# Reshaping a minibinder on a phage tail assembly chaperone

The starting design is a helical minibinder of 92 residues. It lays its first helix along the target, a tail assembly chaperone from unclassified Caudoviricetes (possibly a single domain), while its second helix meets a target loop. Every structure and outcome here is a computed prediction, with no measured affinity behind it.

Target: MAKARKPIILDVDTGYETVQIRDHGEIIGEFKFNPADSNIATRYKDVAEHFAKMQINEDAGDAEQTEEITKICNEIKEQFDYLFSRKVSDGIFMACGPLSVTSDGELYFTYILEKIGDIINVVLDKRNAEKMKRVQKAVGEYADAPTLTPLA

Starting binder: ESEEEEIEDLRFAYKFLAIKYIKMKKKRLKKKVKKLEKNGGKGVNKEELESLLRELEILLKMAKKSKIKDEELIEELEDLIKRVKKLIKKSS

Predicted starting complex, target first:
Amino acid sequence: MAKARKPIILDVDTGYETVQIRDHGEIIGEFKFNPADSNIATRYKDVAEHFAKMQINEDAGDAEQTEEITKICNEIKEQFDYLFSRKVSDGIFMACGPLSVTSDGELYFTYILEKIGDIINVVLDKRNAEKMKRVQKAVGEYADAPTLTPLA
Amino acid sequence: ESEEEEIEDLRFAYKFLAIKYIKMKKKRLKKKVKKLEKNGGKGVNKEELESLLRELEILLKMAKKSKIKDEELIEELEDLIKRVKKLIKKSS
């Protein structure tokens, strides 16, 4: 007879944050990350280097272009999941694909990566509370995301 | 500060992918423009021409927004836009 033992439960508060991405009040994406992740800046560097070296078939014809776009989108999603060590891409790109274009003319994935870089800077404690406050205000005006403050 | 500068440098790196993507899309649209020009613009669906114009205008906006300025790309997109507007005028 196997003696069934209840698992030992270790409750750990890693301080993960939820980031909501909004367009005129509508949630268009959401993801979670651990701001205490000590390797996130290194992985951000890896991701940026990957995109810099990424090859695109610029000569793709009509039939080949759909396949090329799919490949690019899949690679972008894979890099986001690598960055956060979690499957976040479904949440980030829930309503808008990575190659969607913002009203300002930016690719959606590049806009999101830029904002992630801002968050990483705050996490690295390169900024005092006033800079965190400024980052939170900017995100809140655009994304209404109060979760950027719990670095203390 | 070196970490903040490193993050800023990395932001430049992925913007090169954006430029490559714009160039891929431009090459496809350029082929479309050339094909439509061979027909003199006649018999072409006006909605098709207007869709093509919107696509080119989006690419131009992206190229102008980029911190990595590719002036040749911008000039070519502006030329393609002029050529499509000419075709729209002929189809009216």

Binder I7, L10, Y14, L17, Y21 and M24 form a largely nonpolar stripe, flanked by salt bridges from R11 to target D118 and from K27 to target D59. Binder I58, K61, M62 and K65 cover the target loop around V101 to L107. Each variant is built on and compared with the baseline, the best design so far.

## Y21E

Q: Binder Y21, in the first helix, rests against target L99 and L107. What happens with glutamate there?

A: Binding is predicted to weaken sharply, and the replacement is dropped. The complex cannot be modelled with confidence, so the new contacts are unknown. Burying a charge among leucines is probably costly.

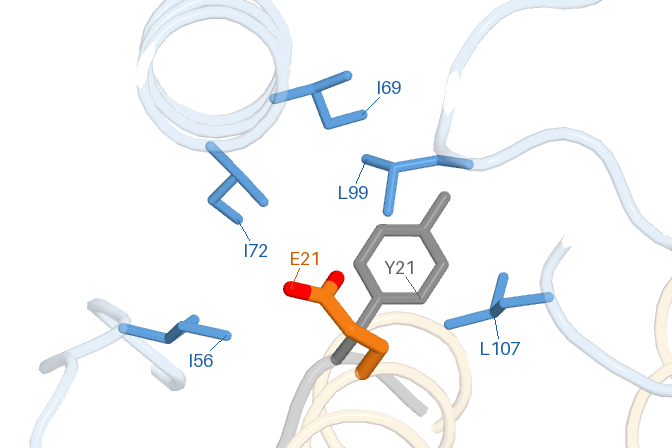
Y21E overlaid on the baseline pose near target L99 and L107, with the old side chain gray, the new one orange and target residues blue. Throughout, dashed lines are the polar contacts of just the one model drawn; the discussion ignores those that don't recur across predictions.

## L10F+R11G

Q: Binder L10 touches target K45 and A48, while R11 pairs with target D118, lies against G117 and hydrogen-bonds to the E114 backbone. How do phenylalanine and glycine compare?

A: Predicted binding is about the same, so the baseline stays. F10 adds target Y44 to its contacts, while G11 holds none. A gain may offset a loss, or neither may matter much.

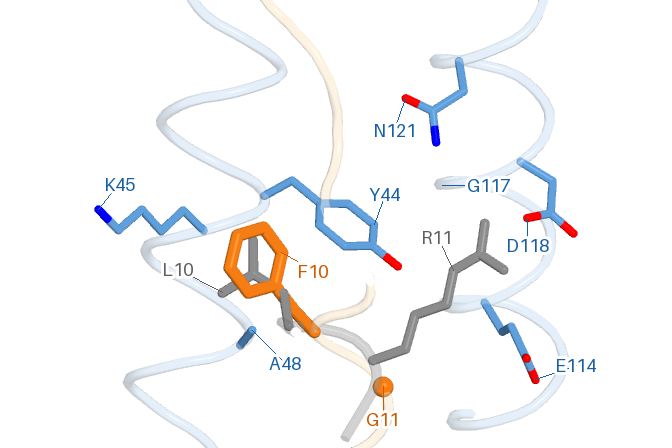
L10F+R11G near target Y44, K45, A48, E114 and D118.

## A18V

Q: Binder A18, in the first helix, only grazes target L107. What does valine do?

A: It is predicted to strengthen binding and joins the baseline. V18 packs against target L107, and binder I7 picks up target I120. The extra methyl groups probably fill a small nonpolar gap.

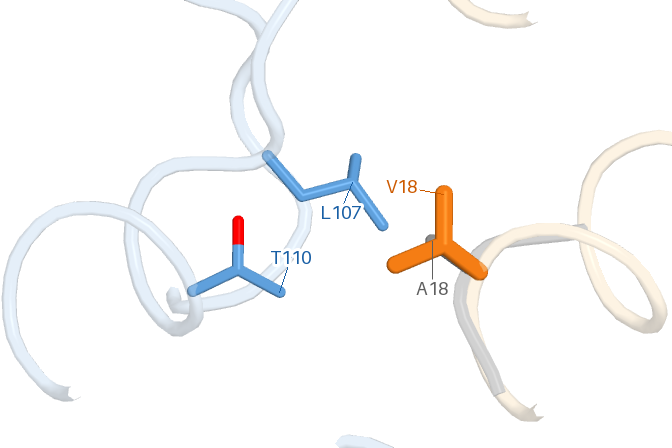
A18V beside target L107 and T110.

## L10F+M62L

Q: Binder L10 meets target K45 and A48, and M62, in the second helix, meets target V101, G105 and L107. What follows from phenylalanine and leucine?

A: The pair is predicted to strengthen binding, and both are carried forward. F10 lies against target K45 and E49, while L62 keeps V101 and L107 and trades G105 for E106. Closer nonpolar packing is plausible, but neither replacement is tested alone, so the credit cannot be divided.

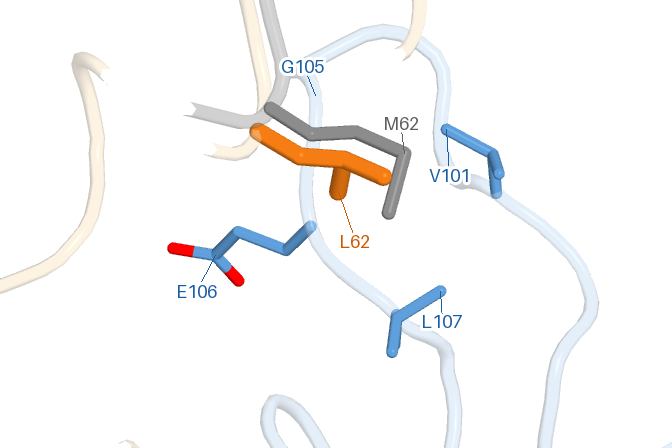
M62L beside target V101, G105, E106 and L107.

## I7K

Q: Binder I7 now nestles among target A41, Y44, K45, G117, I120 and N121. How does lysine fare?

A: Lysine is predicted to weaken binding and is discarded. K7 makes no lasting contact, and the neighboring binder residues E6 and E8 lose their hydrogen bonds to the target. A flexible, charged side chain seems poorly suited to this largely nonpolar hollow.

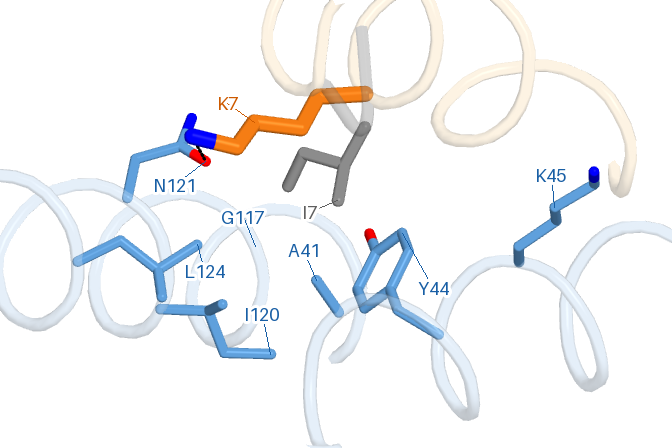
I7K near target A41, Y44, I120 and N121.

## E5K

Q: Binder E5, near the start of the first helix, touches target L124. Does reversing its charge matter?

A: The prediction hardly moves, and E5 stays. K5 has no stable target partner, which suggests that the original contact contributes little.

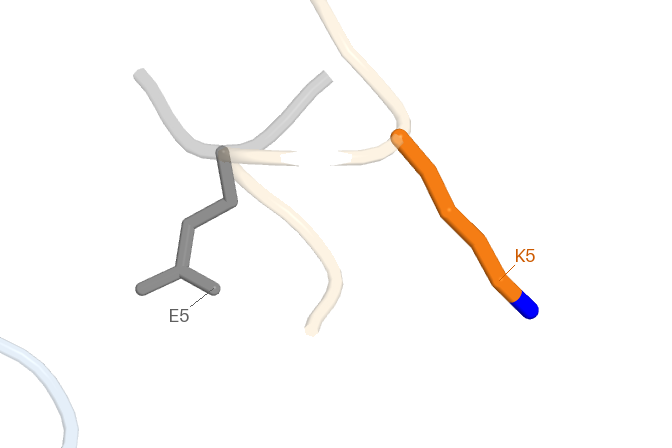
E5K, with the old binder overlaid on the new pose and no target residue close enough to draw.

## L17M+K20N

Q: Binder L17 contacts target F51, M54 and F109, while K20 touches target I56 and hydrogen-bonds to the M54 backbone. What about methionine and asparagine?

A: Together they are predicted to weaken binding, so neither is kept. M17 exchanges target F51 for I56, and N20 retains I56 without the hydrogen bond. Poorer packing or asparagine's shorter reach could be responsible.

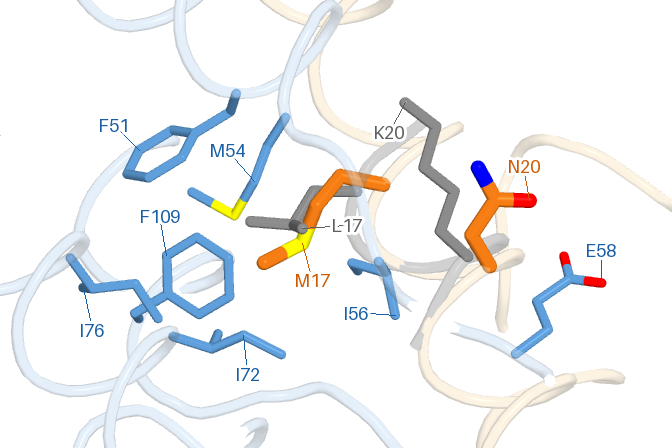
L17M+K20N near target F51, M54, I56 and F109.

## Y14M

Q: Binder Y14, midway along the interface, lies against target F51, T110, L113 and E114 and hydrogen-bonds to E114. What does methionine bring?

A: Binding is predicted to weaken, and tyrosine remains. M14 touches target F109, T110 and L113 but leaves F51 and E114. Binder E6 and E8 also lose hydrogen bonds, so the cause may extend beyond this position.

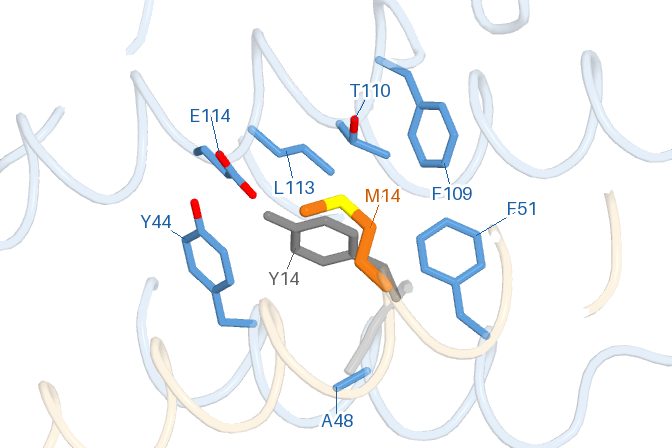
Y14M among target F51, F109, T110, L113 and E114.

## E5M

Q: Suppose binder E5, touching target L124, becomes nonpolar methionine. What then?

A: No clear change in binding is predicted, and the baseline holds. Like lysine, M5 finds no persistent contact, so this position appears peripheral.

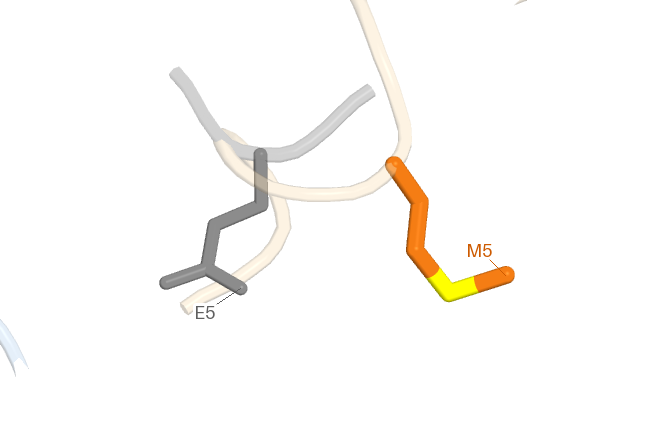
E5M, with the old binder overlaid on the new pose and no target residue within drawing range.

## E4R+K23G

Q: In the first helix, binder E4 brushes target A41 and K23 brushes target E58. How do arginine and glycine perform?

A: This variant is predicted to weaken binding and is set aside. R4 touches target N121 and forms a salt bridge with D125, but G23 has no partner and binder I7 loses target K45 and N121. Glycine may destabilize the helix, or arginine may disturb its seating; the pair cannot tell us which.

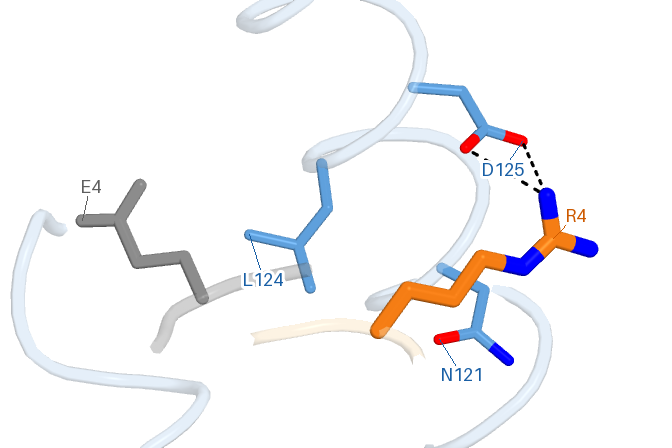
E4R near target N121, L124 and D125, with the old binder overlaid on the new pose.

## E6M+E8K

Q: Binder E6 makes a backbone hydrogen bond with target K45, and E8 hydrogen-bonds to target N121. What do methionine and lysine change?

A: They are predicted to weaken binding, and both glutamates stay. M6 only skims target A41 and K45, K8 has no steady contact, and binder I7 loses target K45 and G117. The glutamates may help seat this end of the helix, though their separate roles are unresolved.

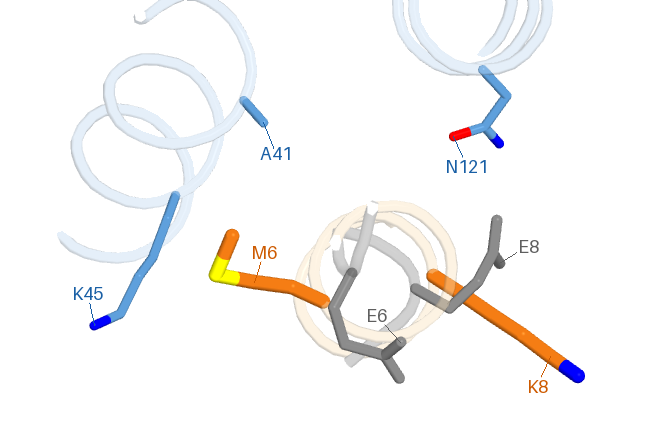
E6M+E8K near target A41, K45 and N121.

## I7T

Q: Binder I7 occupies the hollow around target Y44 and I120. How does threonine, also branched but smaller and polar, compare?

A: The replacement is predicted to weaken binding and is not adopted. T7 keeps no stable contact, and binder E6 and E8 again lose their hydrogen bonds. Taken with lysine, this suggests that the hollow needs nonpolar bulk.

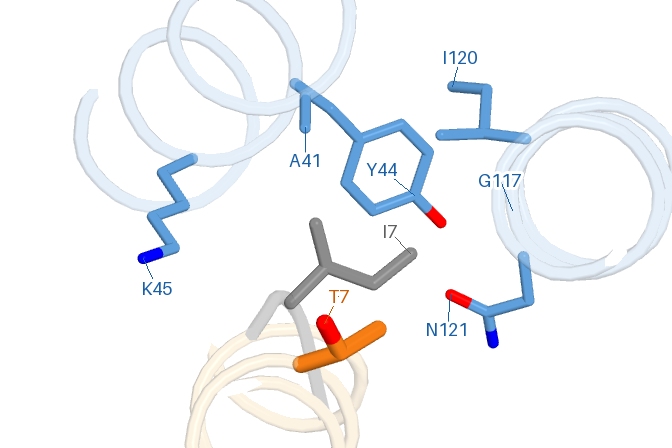
I7T near target A41, Y44, I120 and N121.

## K65R

Q: Binder K65, in the second helix, leans on target E106. What difference does arginine make?

A: Predicted binding is essentially unchanged, so lysine remains. R65 forms a salt bridge with target E106, touches G105 and hydrogen-bonds to the D104 backbone. At this edge, the new bonds may merely replace bonds to water.

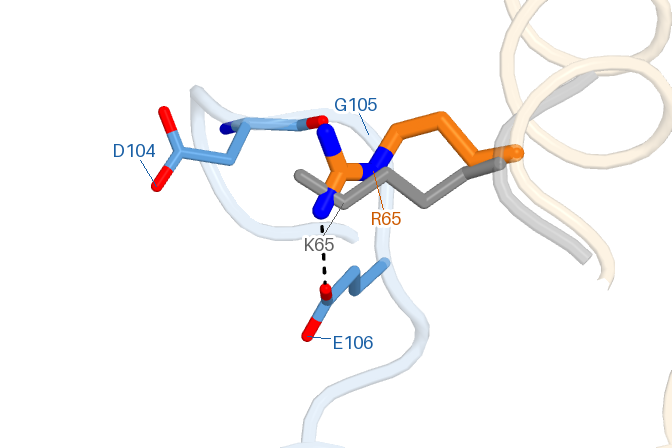
K65R beside target D104, G105 and E106.

## Y14A

Q: Binder Y14 contacts target F51, T110, L113 and E114. What happens when it shrinks to alanine?

A: Binding is predicted to stay about level, and the baseline is retained. A14 touches target F51 and F109, while binder F10 gains target Y44 and A48, perhaps compensating. The ring is evidently dispensable in the model, and the contacts do not establish why methionine does worse.

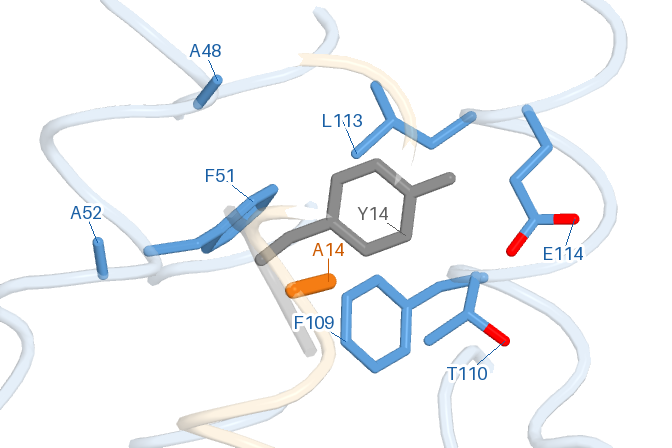
Y14A near target F51, F109, T110 and L113.

## E75A

Q: Binder E75, in the third helix, has no regular target contact. Does alanine alter anything?

A: The predicted effect is negligible, and the replacement is not kept. A75 likewise makes no contact, as expected away from the interface.

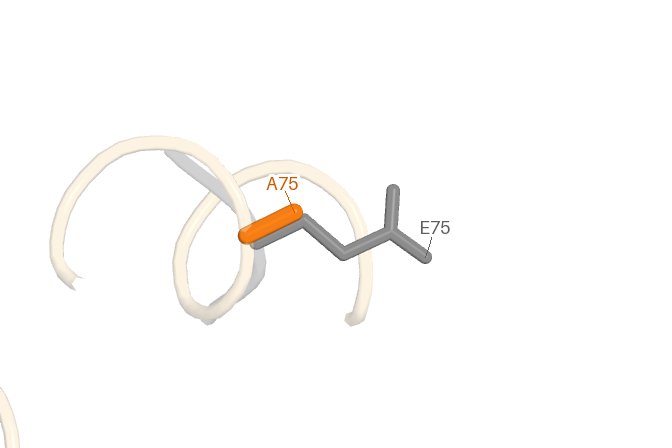
E75A, with no target residue near enough to draw.

## Y14W

Q: Binder Y14 sits by target F51, T110 and L113 and hydrogen-bonds to E114. What does the larger tryptophan do?

A: It leaves predicted binding much as it was, so Y14 stays. W14 keeps target F51, T110 and L113 and adds Y44 and F109, but loses E114. With alanine and tryptophan both tolerated, size alone does not seem to govern this position.

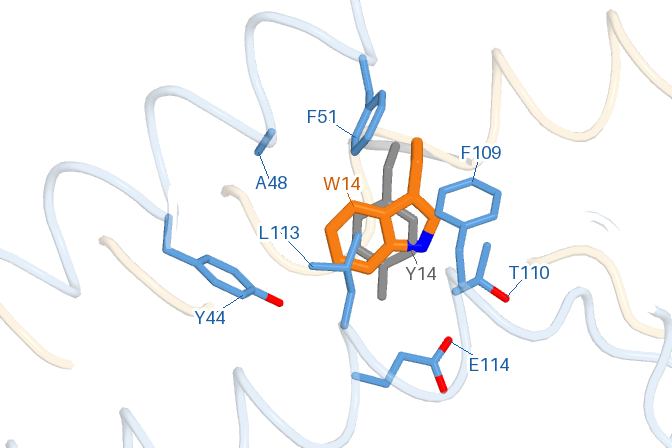
Y14W among target Y44, F51, F109, T110 and L113.

## Y21I

Q: Binder Y21 rests on target L99 and L107. How does isoleucine fare?

A: Isoleucine is predicted to strengthen binding and enters the baseline. I21 packs against target I72 instead, while binder F10, Y14 and M24 gain target A48, F109 and A60, respectively. A compact nonpolar side chain may let the helix settle more closely, consistent with glutamate's poor showing here.

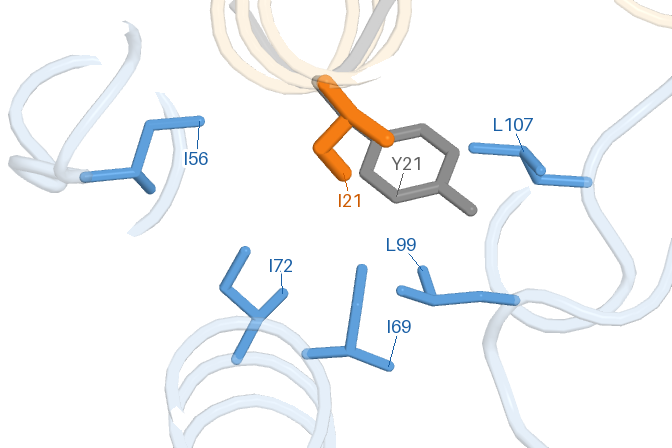
Y21I among target I56, I69, I72, L99 and L107.

## What this target wants

The best design carries L10F+A18V+Y21I+M62L. Its interface is modelled with confidence, and it is predicted to bind far more strongly than the start.

Final binder: ESEEEEIEDFRFAYKFLVIKIIKMKKKRLKKKVKKLEKNGGKGVNKEELESLLRELEILLKLAKKSKIKDEELIEELEDLIKRVKKLIKKSS

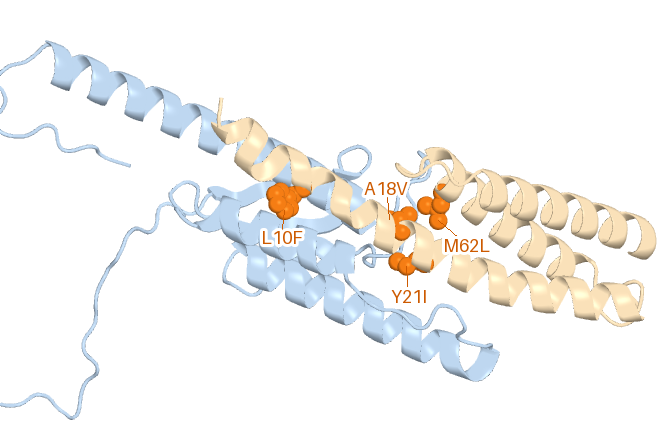
The final complex, with the target pale blue, the binder pale orange and the changed side chains as orange spheres.

The predictions favor a nonpolar stripe along the binder's first helix: isoleucine at 7 by target Y44 and I120, valine at 18 against target L107, and isoleucine at 21 against target I72. Binder F10 and L62 are favored as a pair. Binder L17 with K20, and E6 with E8, are best retained, on evidence from paired replacements. Binder M24, K27 and R28 also contact the target, but their importance is untested.

Binder position 14 accepts tyrosine, alanine or tryptophan, and the replacements at 5, 65 and 75 make little difference. The predictions argue against polar or charged side chains at 7, glutamate at 21, methionine at 14, and E4R+K23G. Overall, they reward well-fitted nonpolar packing more than added salt bridges at the rim.